# A minibinder along the strand edge of a HAD-family hydrolase

The surface this binder covers is an exposed β-strand edge, with loops to one side and part of a helix to the other. It belongs to a Cof-type HAD-IIB family hydrolase from Fusobacteriaceae, and the sequence shown may be a single domain of that protein. The binder, an 88-residue miniprotein, lays its first strand along this edge and brings its second helix up beside it. Every structure and every change in binding described here is computed rather than measured.

Target sequence: MYKLAVFDIDGTLAVKGNEIPETTLIAIKKMKENGIECLIATGRERENIGEILNTIGIENYVACNGHYVKYKEEIIYRYTYPENVLEEIRKICENKEYCYGFSNGEGLYLSDIEKMREEQAHHMLDSIKLLKDLEGEVENIILFATDGGRHFKPLEKNYQLIPWGNGMFDLLKIGRSKAVGIEEIAKRIGVEREKIISFGDGLNDLEMTKYAGLGVAMGNAKVELKKIADYITDTASNDGIYKACKKFGLI

Starting binder: MDKEKLFDLLAGNFNKTPTIESLRKVLKIAVEAGIFDGDPEKIKSYVNEYELEPNGNVTVRVKTGSDSFVIYFIKEDGKSKMEKVEEE

Each step makes one or more edits to the working design, meaning the best binder so far, and is judged against it.

## The paired strand and the helix beside it

Step 1 combines R24K+N48T. R24, on the binder's second helix, forms a salt bridge with target E137 and lies near the similarly charged target R78. N48, on the binder's first strand, shares a backbone hydrogen bond with target T80. The predicted result is a steep decline in affinity. The variant has no reliable placement on the target, so there are no new contacts to read, and this step alone cannot separate the two edits.

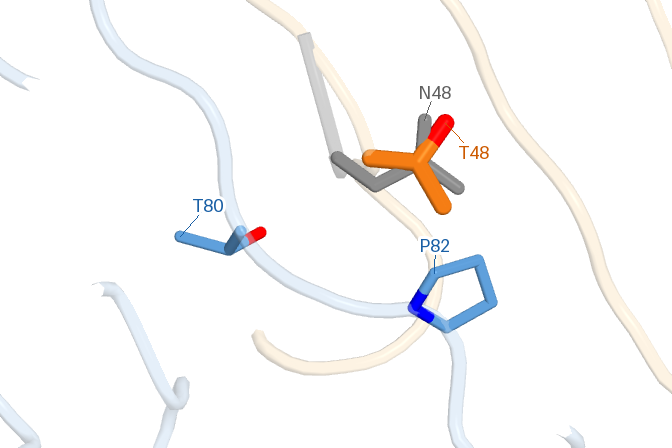
N48T near target T80 and P82, with the variant laid onto the earlier pose, the old side chain in gray, the new one in orange and target residues in blue. Here and below, any dashes link polar atoms that lie close in one sampled model; only those that persist from model to model count as bonds in the text.

Step 2 is E49D, on the same strand. Binder E49 hydrogen-bonds to target Y77 and rests against both that ring and target Y79. Placed in the working design, the edit shifts predicted binding sharply for the worse, and the binding position becomes uncertain. Aspartate keeps the charge but is one methylene shorter, which suggests that reach matters here.

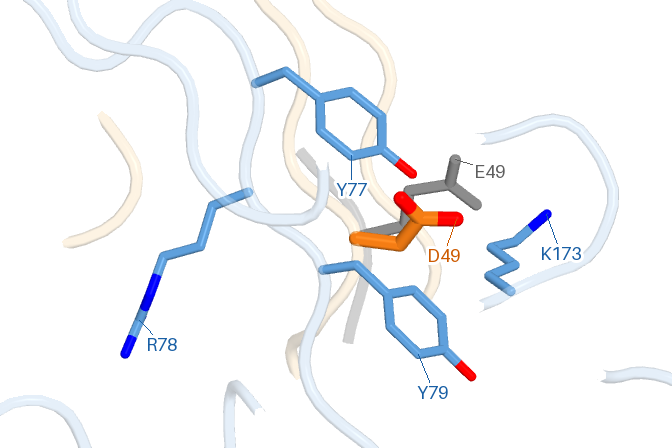
E49D laid onto the earlier pose, with target Y77, R78, Y79 and K173.

Step 3 makes L52V, farther along the strand. Binder L52 touches target I76, pairs with its backbone, and uses its own backbone to hydrogen-bond with target R188. The variant's computed affinity is about the same. Valine retains these contacts, and binder P54 gains one with target K187. A smaller aliphatic side chain appears sufficient, but with no clear gain, leucine stays.

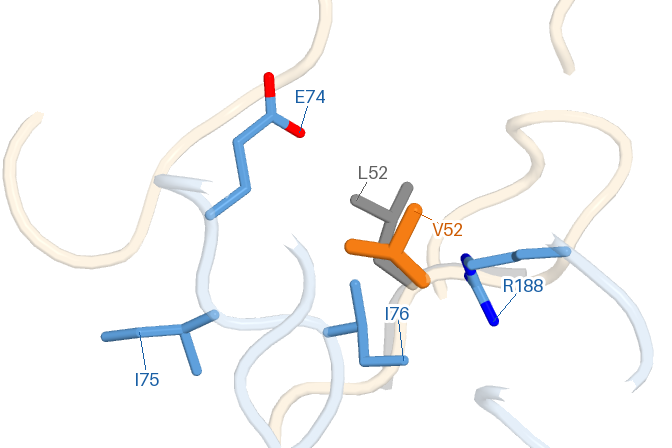
L52V beside target E74, I75, I76 and R188.

Step 4 takes R24K alone, changing the helix residue that bridges to target E137 and sits near target R78. The prediction is an improvement in affinity, and the edit joins the working design. Lysine has the same salt bridge and the same positive neighbor, so the contacts do not explain the gain. Its smaller charged group may fit more comfortably beside R78. The result also points to N48T, alone or in combination, as the trouble in step 1.

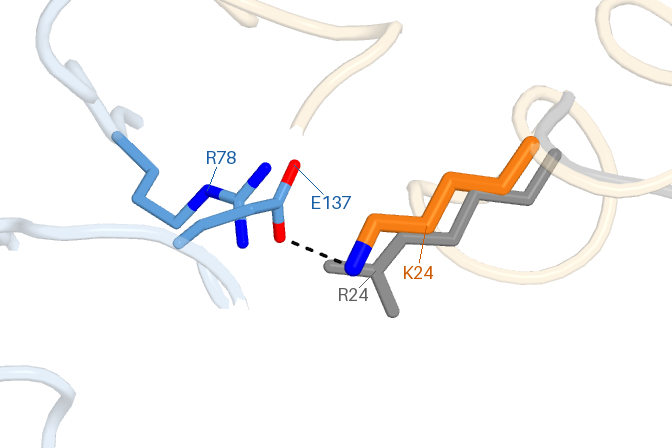
R24K with target R78 and E137.

Step 5 is L52Y, which puts an aromatic ring where leucine meets target I76. In the working design, it moves modelled binding strongly in the wrong direction. Tyrosine keeps the old contacts and also leans on target R188, while binder P54 again reaches target K187. Nothing in these contacts accounts for the loss. Since valine is tolerated, one plausible reading is that the site suits a modest aliphatic group and accommodates a large ring only at a cost.

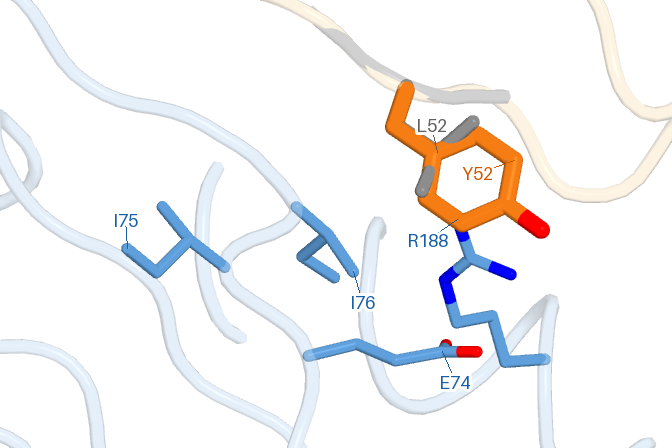
L52Y beside target E74, I75, I76 and R188.

## Around the target's E137 loop

Step 6 makes I20T on the binder's second helix, where isoleucine lies against target I75 and R78. The variant's predicted affinity falls steeply. Threonine instead touches and hydrogen-bonds to target E137, and the binder shifts. New links form, including a salt bridge from binder K44 to target E135, but binder V47 and N48 lose their backbone hydrogen bonds to target T80. The isoleucine probably serves as a nonpolar anchor that helps keep the strands aligned.

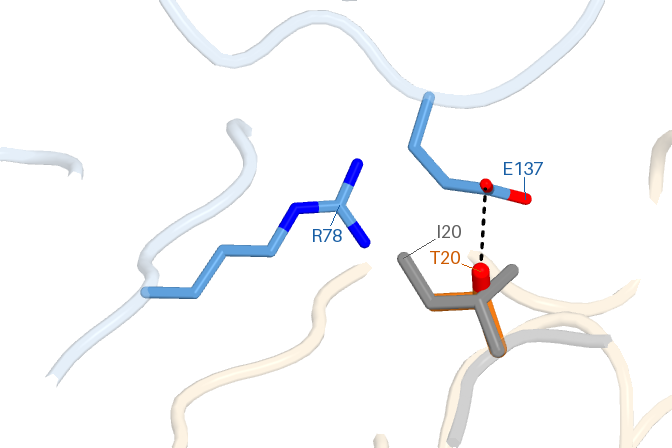
I20T near target R78 and E137, with the old binder laid onto the new pose.

Step 7 is S45E, in the loop leading into the binder's first strand. The serine hydrogen-bonds to target T80 and E137 and sits snugly against the latter. The computed outcome is a large decline in affinity, with no dependable arrangement of the complex. A likely cause is that glutamate brings extra length and a negative charge right beside the target's acidic E137.

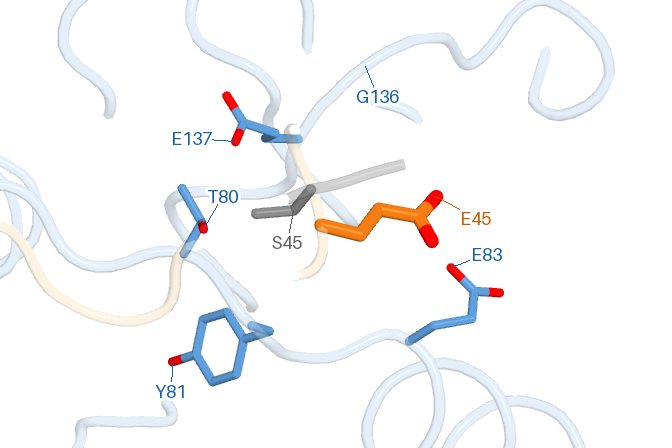
S45E laid onto the earlier pose, with target T80, Y81, E83, G136 and E137.

## The middle of the strand pair

Step 8 makes Y50F, removing a hydroxyl from the binder residue whose backbone pairs with target R78. Introduced into the working design, the edit is predicted to weaken binding greatly, and the binder no longer settles convincingly on the target. The backbone contact does not explain this, since phenylalanine could make it too. The hydroxyl may help support the binder's own structure.

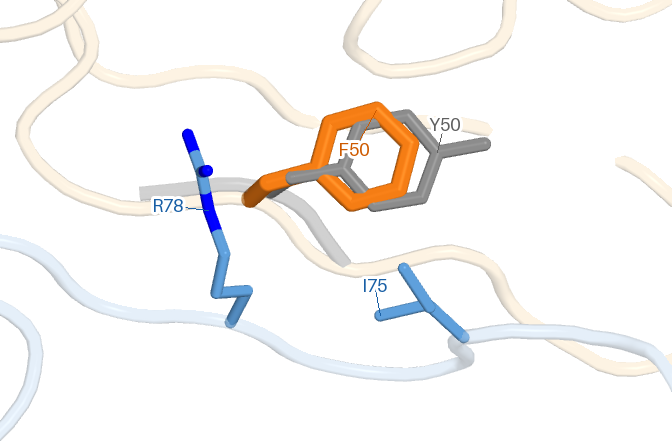
Y50F laid onto the earlier pose, with target I75 and R78.

Step 9 changes two neighbors with E49V+Y50W. Binder E49 meets target Y77 and Y79, while binder Y50 pairs with target R78. The variant's expected affinity drops a long way, and its position is too uncertain to interpret. Valine lacks glutamate's reach and polar tip, and tryptophan is bulkier than tyrosine, so either edit or both could be responsible.

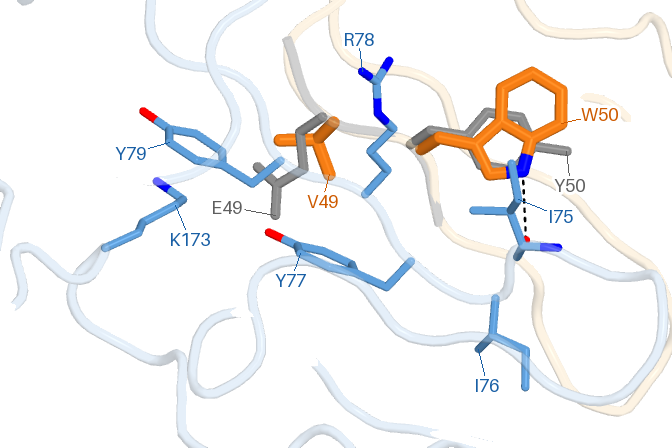
E49V+Y50W with the target strand from I75 to Y79 and target K173.

Step 10 tries Y50I at the position opposite target R78. The prediction is a severe loss of affinity, again without a trustworthy binding position. Isoleucine generally favors β-strands, so strand preference alone seems insufficient. Taken with Y50F, this suggests that something particular to tyrosine matters, though the interface contacts do not reveal what.

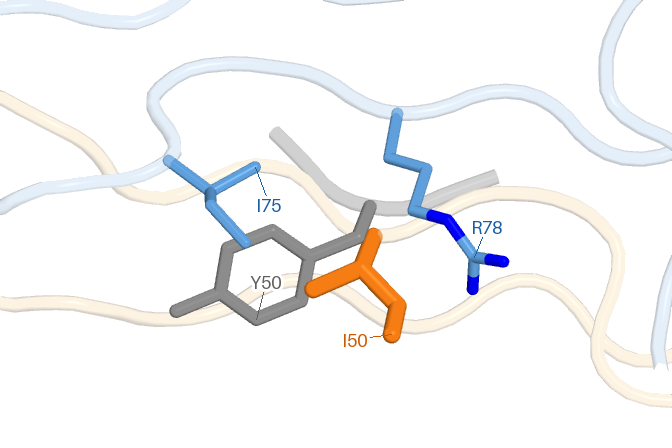
Y50I near target I75 and R78.

Step 11 is N48S. In the working design, binder N48 both pairs with the backbone of target T80 and hydrogen-bonds to it through its side chain. With serine in place, computed binding becomes far weaker, and no clear complex emerges. Serine may be too short to stand in for the asparagine amide. The same could apply to threonine in step 1.

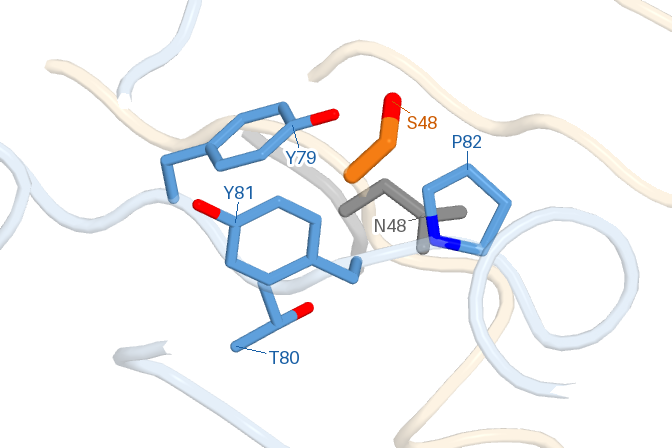
N48S laid onto the earlier pose, with target Y79, T80, Y81 and P82.

## The face around target Y77

Step 12 makes E51F. Binder E51, on the first strand, lies against target Y77, with its negative charge close to E184 on the target's helix. The variant's predicted affinity increases, and E51F is carried forward alongside R24K. Phenylalanine keeps the contact with Y77 and now rests against E184 as well. The gain plausibly comes from removing repulsion between two acids while giving the target's tyrosine an aromatic neighbor.

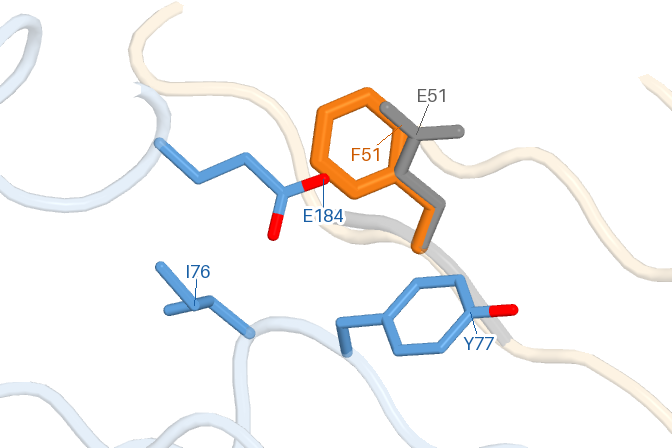
E51F with target I76, Y77 and E184.

Step 13 is E49Y. At this stage binder E49 hydrogen-bonds to target Y77, touches target Y77 and Y79, and forms a salt bridge with target K173. The modelled result is a major decline in affinity. Of those interactions, tyrosine keeps only the packing against Y77. Nearby, binder S45 and N48 each lose a hydrogen bond to target T80, and S45 no longer rests against target E137. Together with E49D, this suggests that the position needs both glutamate's charge and its length.

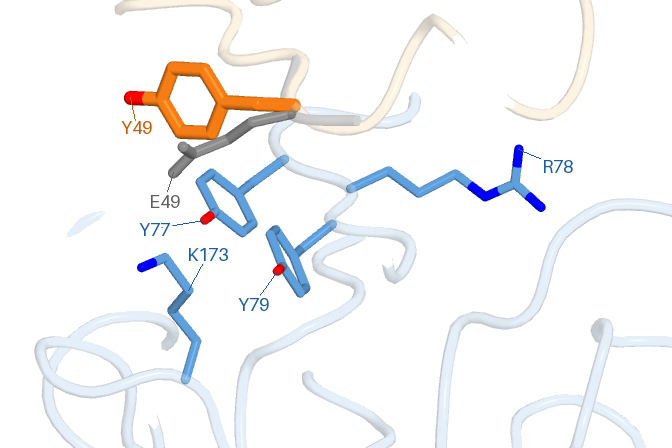
E49Y with target Y77, R78, Y79 and K173.

## Toward the target's P82 loop

Step 14 combines N48F+Y50D, at the binder residues whose backbones pair with target T80 and R78, respectively. Placed in the working design, the pair shifts predicted binding far downward and leaves the binder's placement unresolved. One edit swaps a small amide for a bulky ring, and the other swaps a ring for an acid that is a poor strand former. Either could disturb the pairing, and their effects cannot be separated here.

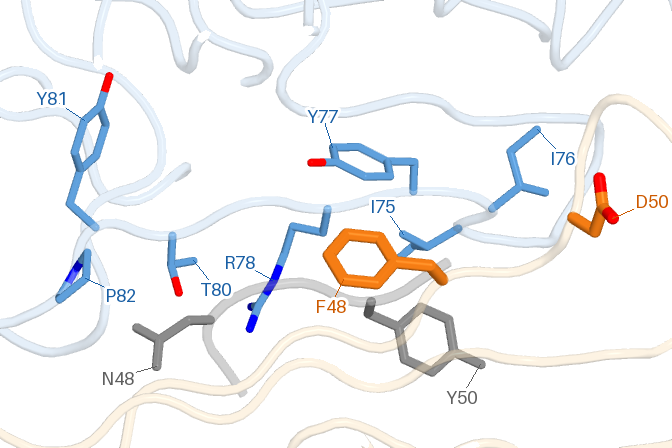
N48F+Y50D laid onto the earlier pose, with target residues including Y77, R78, T80 and P82.

Step 15 makes K63Q+D67N. K63, on the binder's second strand, lies against target P82, while D67 sits in a binder loop with no lasting target contact. The variant's computed affinity rises, and both edits are kept. Q63 only grazes P82, and N67 has no consistent partner on the target. Binder N48 now meets P82, and binder K44 takes over from S45 in resting against target E137. S45 also gives up its hydrogen bond to target T80. The gain may reflect this local resettling, but neither edit can be credited on its own.

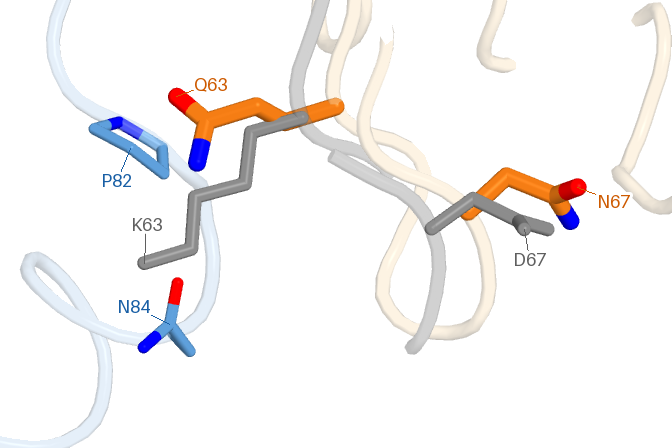
K63Q+D67N with target P82 and N84.

## The interface as a whole

The best design overall carries R24K+E51F+K63Q+D67N. It is predicted to bind far better than the starting binder, and its interface is modelled with confidence.

Final binder: MDKEKLFDLLAGNFNKTPTIESLKKVLKIAVEAGIFDGDPEKIKSYVNEYFLEPNGNVTVRVQTGSNSFVIYFIKEDGKSKMEKVEEE

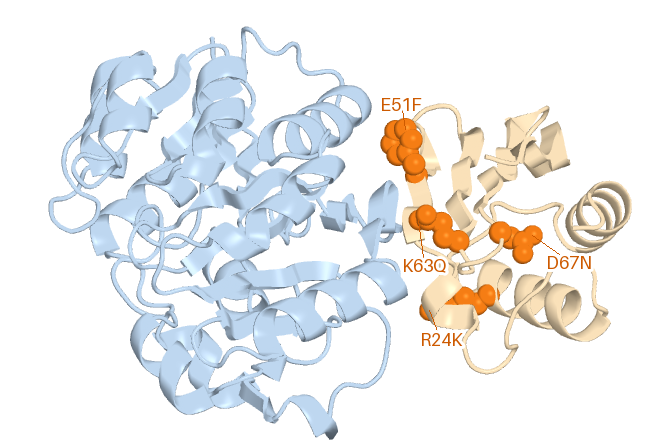
The whole final complex, with the target in pale blue, the binder in pale orange and the side chains that differ from the start as orange spheres.

The predictions favor a binder that preserves the strand pairing, with binder positions 48, 50 and 52 bonded to the backbones of target T80, R78 and I76. Along that strand they favor asparagine at 48 for its hydrogen-bonding amide, glutamate at 49 to reach target Y77 and Y79, and tyrosine at 50, for reasons the contacts leave open. Position 51 does better with phenylalanine than with an acid beside target E184, and position 52 suits a modest aliphatic residue such as leucine or valine.

On the binder's helix, they favor nonpolar isoleucine at 20 against target I75 and R78, and lysine at 24 to pair with target E137. Neutral amides at binder positions 63 and 67 are favored as a pair.

The predictions argue against a small polar residue at 20, a long acid at 45, a large ring at 52, and every replacement tried at 48 through 50, even those as conservative as E49D and Y50F.